# Side-chain changes in a nanobody against a JAB domain-containing protein

The starting design is a 112-residue nanobody directed at a JAB domain-containing protein from Pseudomonadota. All structures and binding effects are computed, not measured, and may be mistaken.

Target sequence: MSEVTISDLASRYEHDLAAPERCGFVLPDGSVVEVQNICHEPADGFDIAAEDLLKYEDNAIASWHTHTGTDCNLTRDDLASFLNYPHLHHYIVGSDGVACYAVEQGRVVRAATYSSSRHAEEHPLRAD

Starting nanobody, numbered sequentially rather than by an antibody scheme: EVQLVESGGGLVQAGGSLRLSCVASGITSPLNSMAWYRQPPGNERDWVATIFGDRTYYADSVKGRFTVSRDNAKNTLYLQMNSLEPEDTATYYCWDFERLIWGQGTLVTVSS

The predicted pose of the binder on its target:
Amino acid sequence: MSEVTISDLASRYEHDLAAPERCGFVLPDGSVVEVQNICHEPADGFDIAAEDLLKYEDNAIASWHTHTGTDCNLTRDDLASFLNYPHLHHYIVGSDGVACYAVEQGRVVRAATYSSSRHAEEHPLRAD
Amino acid sequence: EVQLVESGGGLVQAGGSLRLSCVASGITSPLNSMAWYRQPPGNERDWVATIFGDRTYYADSVKGRFTVSRDNAKNTLYLQMNSLEPEDTATYYCWDFERLIWGQGTLVTVSS
């Protein structure tokens, strides 16, 4: 049984925010799956191949992607993408941590921001 | 500030049942995406169950014995644990996927 929790997402990818943007899914057990970013301009966006969407979307609870060299705030392109997948939560990994976004009644809302340094202090029983 | 507090743990005989609760305070929206994990003594934290919207998911080791549910009127997540076995002994934690927080845990000990 492998476990990579969403809290590990920041520590795992936070130090690799160079281009290209990375992306993937979060499964119900909290595991994080990376898929290939097939965007034509991958330093500035992400796209996921249809076969990866078919493989994971039905069982995933969230998507995730990284921002190249910037924070985890919602961009206009991210807003449009998340509205197309309202059944998923969406995590953005940026230089300041991980933010979770949800789609509620046709609107993208930000649930929380999680910092790797704050994560370590808030749950001391976790392995760091 | 949002906090998760688990309760309902204790000592139970093998074959018995126990219901755990996880009460969320300081929230302004429903508990939509929540999970239970457990950490057996001396072992890593293991996933137990997830509730996401109208869907539920279970680890193979608990499927058919445990049921996750929620009561949004009480901001409470539940884990109904039936047919308990000594291997279910662990500290049980709730996790909020939206708010990225853990509860403090509640100990379940299953005696043979």

The binder's framework residues Tyr37 and Trp47 and its CDR2 residue Thr50 hydrogen-bond to the backbone of a target loop at Pro28 and Asp29. Also in CDR2, Phe52 lies against target Ile61, His87 and His89, and Arg55 bonds to the backbone of target Asp58. In CDR3, Phe97 meets target Gly30 and Ile61, Glu98 bonds to target His89, and Leu100 rests among target Ile6, Tyr91, Ala112 and Tyr114.

Each variant is built from and compared with the best design so far, called the reference. All changes are to the binder.

## Variant 1: tyrosine 57 to phenylalanine

Once this change is made, predicted binding is about the same, and the reference stays. Either ring lies against target Pro28, suggesting that the hydroxyl adds little.

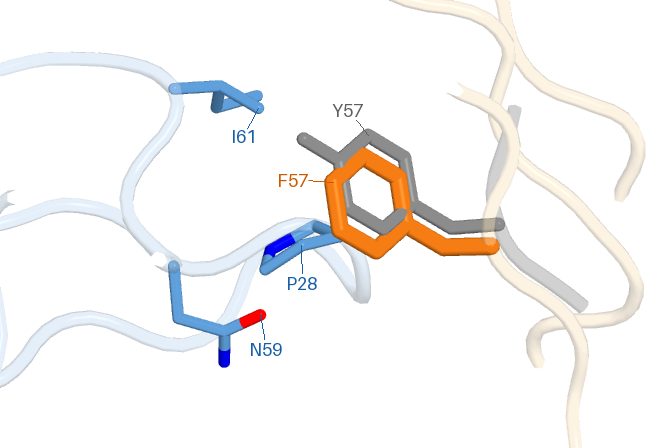
Tyrosine 57 to phenylalanine, with the old side chain gray, the new one orange, and target Pro28, Asn59 and Ile61 blue. Each close-up shows one of several predicted models, with close polar atoms joined by dashes; the discussion ignores those that don't recur across predictions.

## Variant 2: threonine 50 to methionine, arginine 55 to proline, leucine 100 to isoleucine

The computed verdict is strongly detrimental. The binder cannot be placed reliably, so its new contacts are unknown. Methionine and proline cannot reproduce the side-chain hydrogen bonding of binder Thr50 and Arg55, which may contribute.

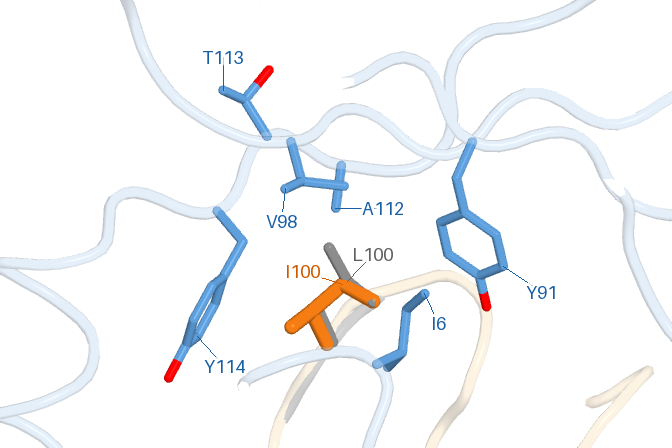
Leucine 100 to isoleucine, overlaid on the reference pose near target Ile6, Tyr91 and Tyr114.

## Variant 3: serine 33 to leucine, threonine 50 to glutamine, tyrosine 57 to methionine

In short, the prediction is far worse. No dependable binding arrangement emerges. Binder Thr50 and Tyr57 both meet target Pro28 in the reference, and flexible replacements may fit that loop poorly.

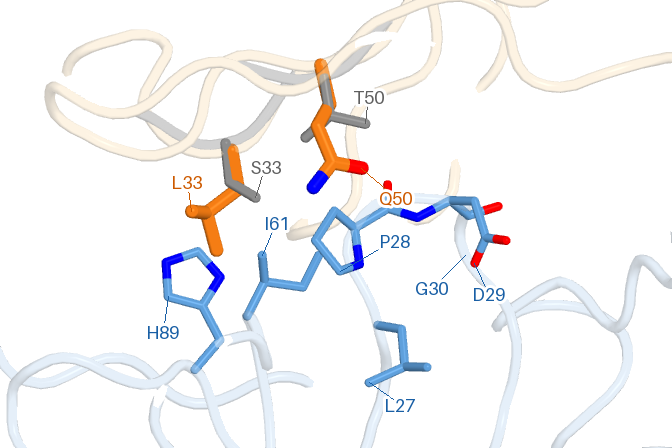
Serine 33 to leucine and threonine 50 to glutamine, overlaid on the reference pose near target Pro28, Ile61 and His89.

## Variant 4: glycine 53 to arginine

Given this change, the variant is expected to surpass the reference in binding. Glycine makes no lasting contact, whereas arginine lies along target His87 and hydrogen-bonds to the backbone of target Pro86 as the binder shifts. Its length and polar tip plausibly extend the interface to this loop. Arg53 is carried forward.

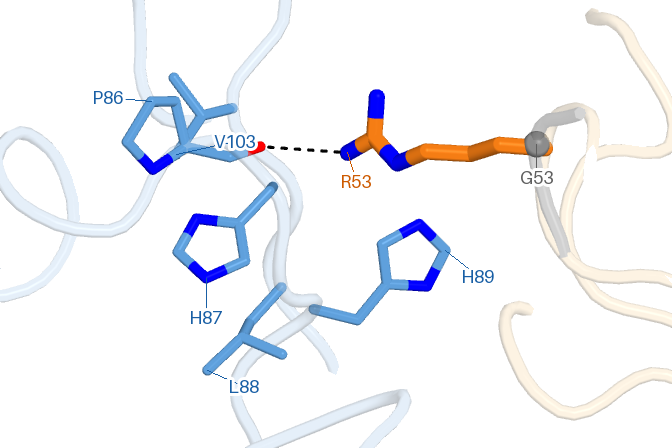
Glycine 53 to arginine beside target Pro86, His87 and Val103.

## Variant 5: proline 30 to serine, tyrosine 57 to histidine, leucine 100 to phenylalanine

For this variant, the modelled interface binds better, and all three changes enter the reference. Binder Phe100 keeps leucine's contacts with target Ile6, Tyr91 and Tyr114 and adds Ala112 and Thr113. Binder residue 30 still lacks a steady contact, and His57 still meets target Pro28.

The pose shifts, bringing binder Phe52 against target Leu88 and letting binder Arg55 bond to the backbone of target Ala60. Broader packing at position 100 may help, but no change is isolated.

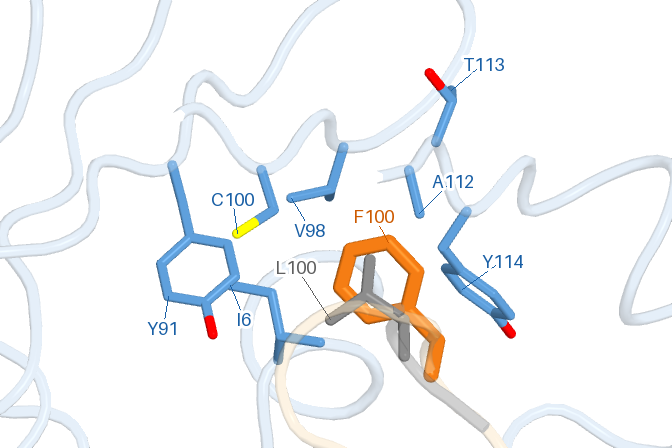
Leucine 100 to phenylalanine among target Ile6, Tyr91, Ala112, Thr113 and Tyr114.

## Variant 6: phenylalanine 100 to glutamine

Once glutamine is introduced, the predicted interaction weakens. It touches target Thr5 and Ile6 and bonds to the backbone of Ile6 and Ser7, but gives up target Tyr91, Ala112, Thr113 and Tyr114. In this setting, the new bonds apparently do not repay the lost packing.

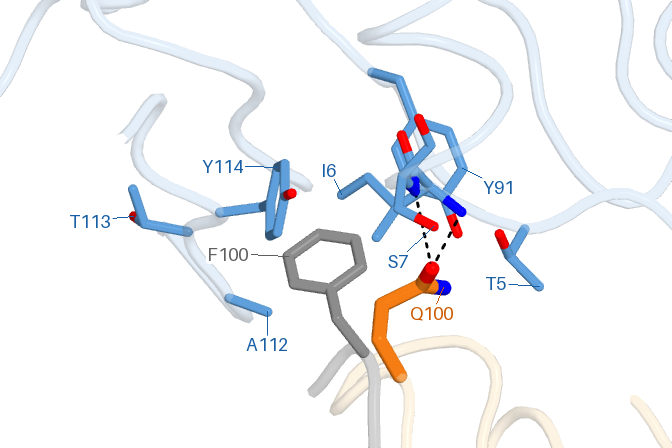
Phenylalanine 100 to glutamine near target Thr5, Ile6, Ser7 and Tyr114.

## Variant 7: threonine 50 to aspartate, arginine 55 to methionine, phenylalanine 100 to tyrosine

This combination is predicted to be highly detrimental, and its placement is uncertain. Aspartate puts a negative charge near the backbone of target Pro28, while methionine lacks arginine's donors for the target backbone from Asp58 to Ala60. Either could be costly.

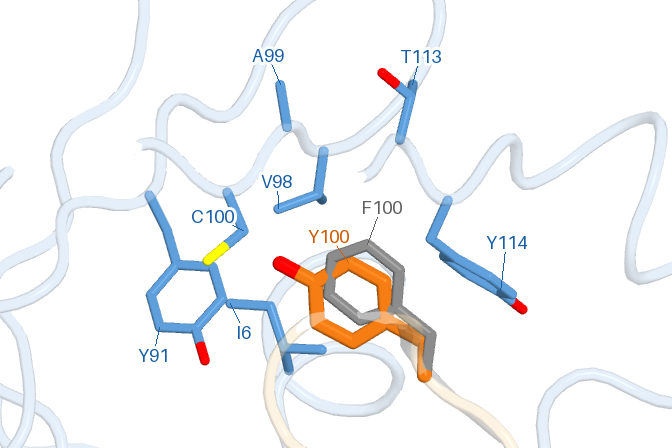
Phenylalanine 100 to tyrosine, overlaid on the reference pose near target Ile6, Tyr91 and Tyr114.

## Variant 8: phenylalanine 52 to tyrosine, arginine 53 to glutamate, phenylalanine 97 to leucine

Put briefly, expected binding is far worse. There is no trustworthy pose to explain why. Charge reversal at binder position 53 is one candidate, since glutamate cannot donate arginine's bond to the backbone of target Pro86.

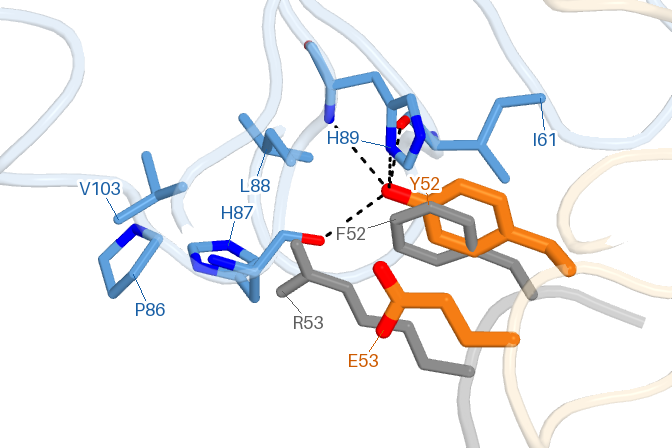
Phenylalanine 52 to tyrosine and arginine 53 to glutamate near target Ile61, Pro86 and His87.

## Variant 9: asparagine 32 to glutamine, phenylalanine 97 to methionine, phenylalanine 100 to isoleucine

Given these changes, binding is expected to fall far short of the reference. Binder Met97 loses target Gly30, binder Ile100 keeps only target Ile6 and Tyr114, and binder residue 32 still just grazes target His89. New bonds from binder Ser33 and Glu98 to that histidine seem unable to offset the loss of two rings.

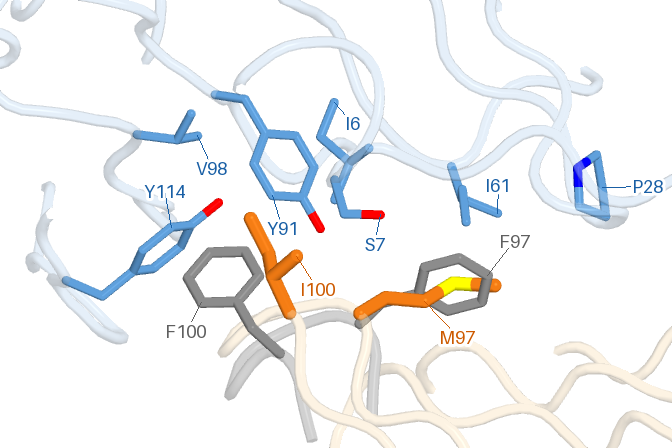
Phenylalanine 100 to isoleucine and phenylalanine 97 to methionine near target Ile6, Ile61, Tyr91 and Tyr114.

## Variant 10: serine 33 to tyrosine, phenylalanine 52 to aspartate, arginine 55 to threonine

Here the modelled interface binds worse. Binder Tyr33 reaches further than serine, meeting target Ile61, His89, Tyr91 and Cys100. However, binder Asp52 trades ring packing for a bond to target His89, and binder Thr55 disengages. The shifted binder also loses Arg53's bond to target Pro86, so weaker CDR2 anchoring may outweigh the gain.

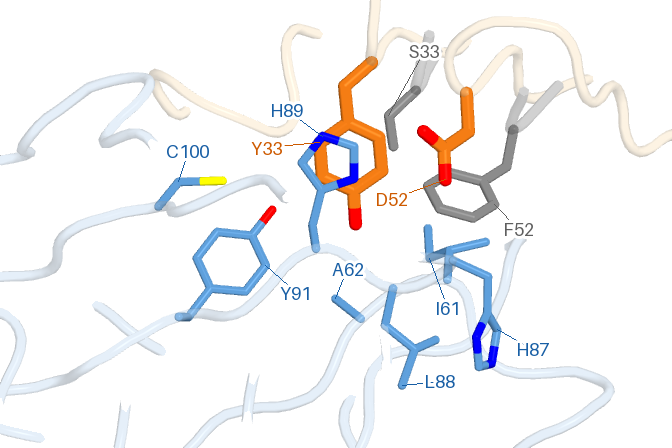
Phenylalanine 52 to aspartate and serine 33 to tyrosine near target Ile61, His89 and Tyr91.

## Variant 11: histidine 57 to phenylalanine

With phenylalanine in place, the predicted interaction is essentially preserved, and the reference keeps histidine. Both rings rest on target Pro28. Binder Arg55 loses its bond to the backbone of target Ala60 at no evident cost.

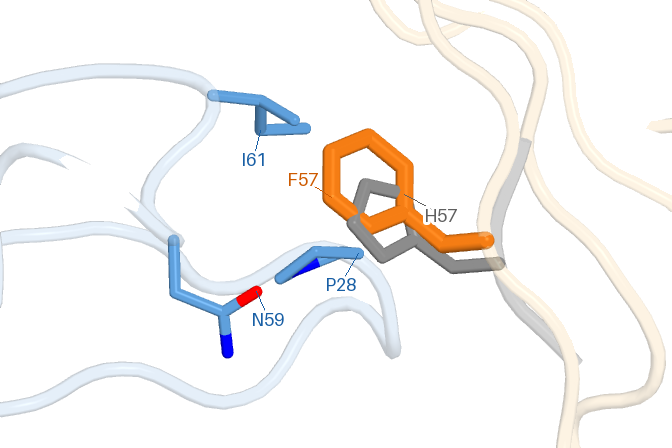
Histidine 57 to phenylalanine beside target Pro28, Asn59 and Ile61.

## Variant 12: serine 33 to glycine, phenylalanine 52 to leucine, phenylalanine 100 to tryptophan

The computed effect is severely detrimental. Binder Trp100 bonds to target Tyr91 and reaches Ser7, Leu9, Val98 and His119, but leaves Ala112 and Thr113. In the shifted pose, binder Leu52 lacks the contact with target Leu88, and binder Phe97 leaves target Gly30. The bulky indole may gain contacts at the expense of fit elsewhere, though its effect is not isolated.

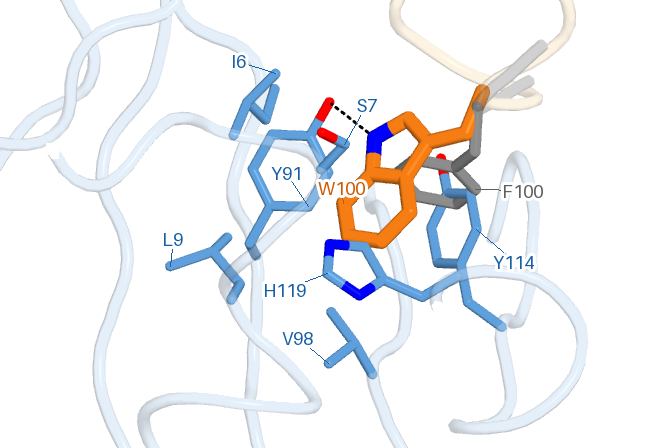
Phenylalanine 100 to tryptophan among target Ile6, Leu9, Tyr91 and His119.

## Variant 13: threonine 50 to glutamate, phenylalanine 52 to leucine, arginine 55 to histidine

Summed up, the prediction is much worse. The binder finds no reliable position. Three of its CDR2 contacts, to target Pro28, Ile61 and the Asp58 loop, are altered together, so the cause cannot be assigned.

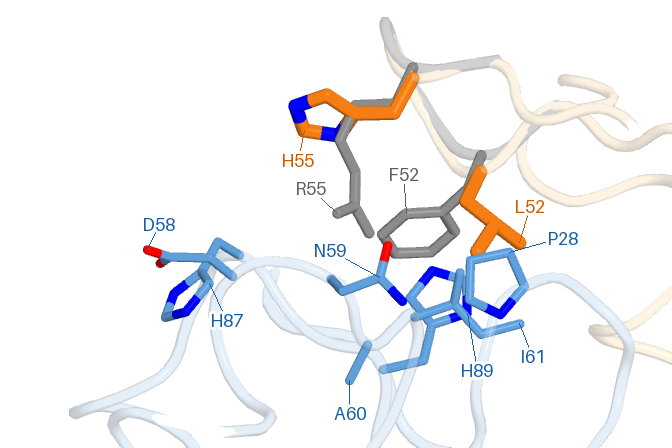
Phenylalanine 52 to leucine and arginine 55 to histidine, overlaid on the reference pose near target Asp58, Ile61 and His89.

## Variant 14: arginine 55 to asparagine, tryptophan 95 to leucine, glutamate 98 to histidine

With these changes, the variant is expected to bind far less well than the reference. Binder Asn55 loses the target's Asp58 loop and binder Leu95 loses target Ile6, probably because both are shorter. Binder His98 gains a bond to target His89 and contacts with Cys100 and Ala102, apparently too little to compensate.

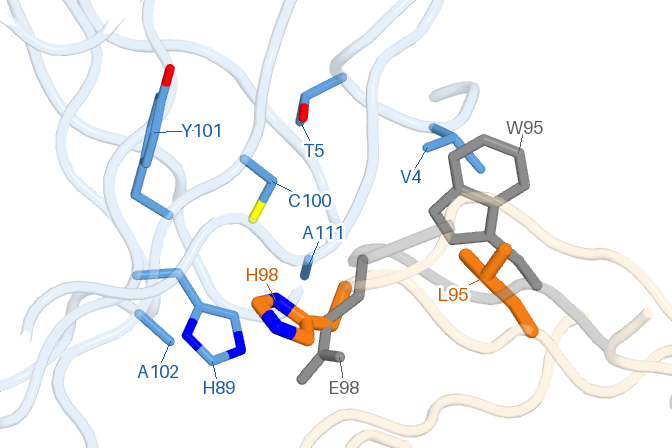
Glutamate 98 to histidine and tryptophan 95 to leucine near target Thr5, His89, Cys100 and Ala111.

## Variant 15: phenylalanine 52 to histidine, histidine 57 to phenylalanine, phenylalanine 100 to glutamine

For this variant, the interface is predicted to bind better, and all three changes are carried forward. Binder His52 keeps a ring against target Ile61 and His89 while adding bonds to the backbone of Ile61 and His87. Binder Phe57 extends from target Pro28 to Asn59 and Ile61. Binder Gln100 packs less widely than phenylalanine, but bonds to the backbone of target Ile6 and retains Tyr114.

As the pose shifts, binder Arg53 gains a salt bridge with target Glu104. The backbone of binder Glu98 bonds to target Tyr114, while that of binder Phe97 releases target Tyr91. Alone, Phe57 is neutral and Gln100 unfavorable, so the gain probably comes from His52 or from the combination.

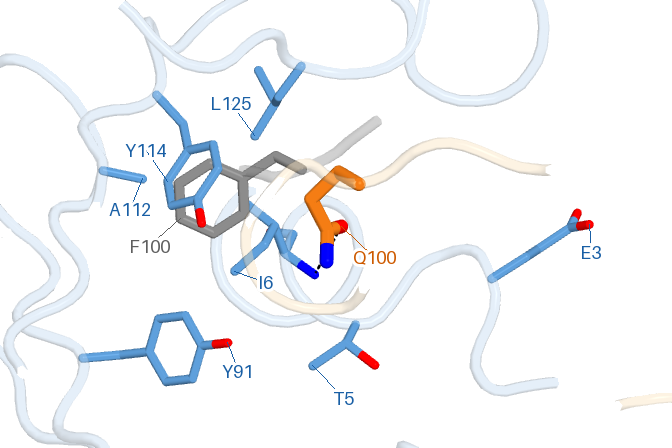
Phenylalanine 100 to glutamine near target Glu3, Ile6, Tyr91 and Tyr114.

## Variant 16: histidine 52 to valine

Once valine is substituted, the predicted interaction is undermined. Valine touches only target Ile61 and forms neither backbone bond. Binder Arg53 also loses target His87 and Glu104, suggesting that histidine both anchors CDR2 and positions its neighbor.

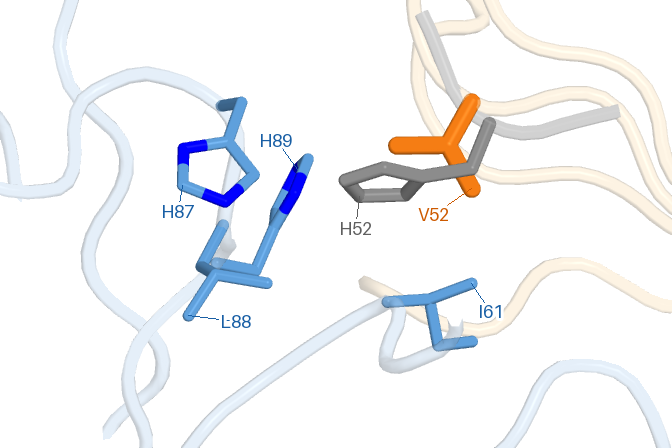
Histidine 52 to valine beside target Ile61, His87 and His89.

## Variant 17: arginine 55 to lysine, phenylalanine 97 to isoleucine, glutamate 98 to aspartate

The modelled verdict is detrimental. In a shifted pose, binder Lys55 only brushes target Asp58, and binder Ile97 exchanges target Gly30 for Ile6. Binder Asp98 bonds to target His89 and Tyr91 but no longer to Tyr114. Conserving charge and hydrophobicity seems insufficient when shape and reach differ.

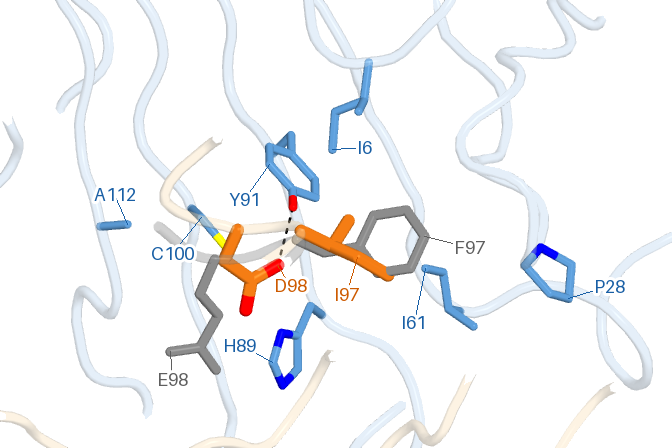
Glutamate 98 to aspartate and phenylalanine 97 to isoleucine near target Ile6, Ile61, His89 and Tyr91.

## Variant 18: histidine 52 to phenylalanine, phenylalanine 57 to tyrosine, glutamine 100 to leucine

In a word, the prediction is worse. Restoring these starting residues removes the bonds from binder positions 52 and 100 to the target backbone and confines binder Tyr57 to target Pro28. The pose shifts and the salt bridge to target Glu104 disappears. These losses appear to outweigh binder Phe97's recovered bond to target Tyr91.

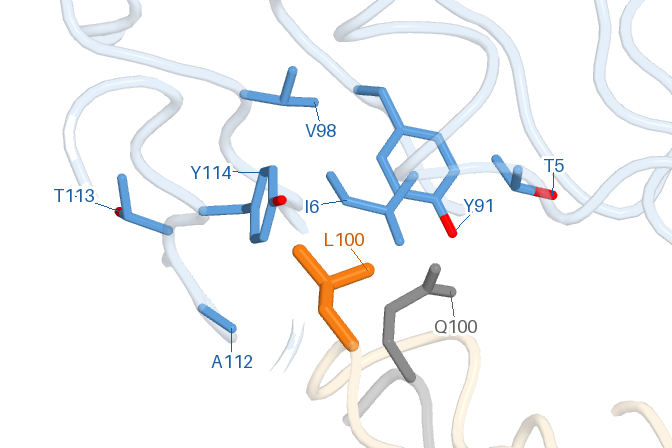
Glutamine 100 to leucine near target Ile6, Ala112 and Tyr114.

## Variant 19: arginine 55 to tryptophan

Given this change, binding is expected to fall short of the reference. Arginine bonds to the backbone of target Asp58, whereas tryptophan holds no stable contact. This loop seems to suit a long, flexible donor better than a rigid ring.

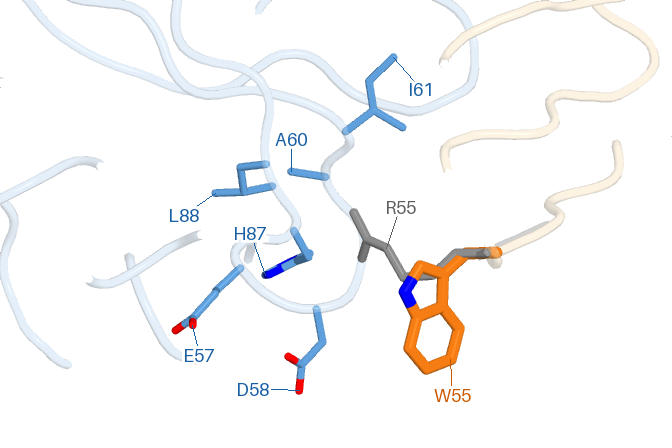
Arginine 55 to tryptophan near target Glu57, Asp58 and Ala60.

## The resulting design

Variant 15 is the best design overall and is predicted to bind far better than the start, with a confidently modelled interface. Its net changes are proline 30 to serine, phenylalanine 52 to histidine, glycine 53 to arginine, tyrosine 57 to phenylalanine and leucine 100 to glutamine.

Final sequence: EVQLVESGGGLVQAGGSLRLSCVASGITSSLNSMAWYRQPPGNERDWVATIHRDRTFYADSVKGRFTVSRDNAKNTLYLQMNSLEPEDTATYYCWDFERQIWGQGTLVTVSS

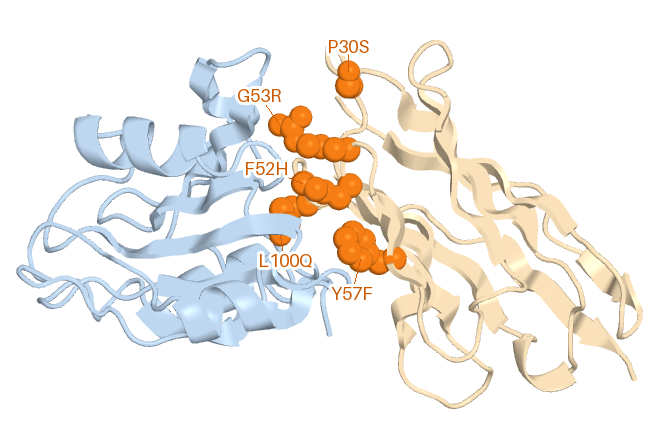
The final complex, with the target pale blue, the binder pale orange and side chains that differ from the start as orange spheres.

## What this target wants from a binder

The predictions favor a CDR2 that hydrogen-bonds to exposed target backbone. Single changes support binder His52, a polar ring between target Ile61 and His87; binder Arg53, which reaches target His87 and Glu104; and binder Arg55, a long donor for target Asp58. Binder position 57 accepts several aromatic rings against target Pro28. Binder Tyr37, Trp47 and the small, polar Thr50 hold that same loop. Every variant replacing Thr50 loses a reliable pose, although each carries other changes.

In CDR3, the predictions favor keeping the ring of Phe97 against target Gly30 and Ile61, and Glu98 against target His89, again on evidence from combined changes. Binder position 100, facing target Ile6 and Tyr114, depends on context: phenylalanine outperforms glutamine alongside binder Phe52 and His57, yet glutamine belongs to the best design alongside His52 and Phe57.

The predictions disfavor valine at binder position 52 and tryptophan at 55. Less directly, they argue against acidic residues at 50, 52 or 53, other replacements of Arg55, and removal of the ring at 97. Added contacts at one site are a poor guide when the binder loses its anchors elsewhere.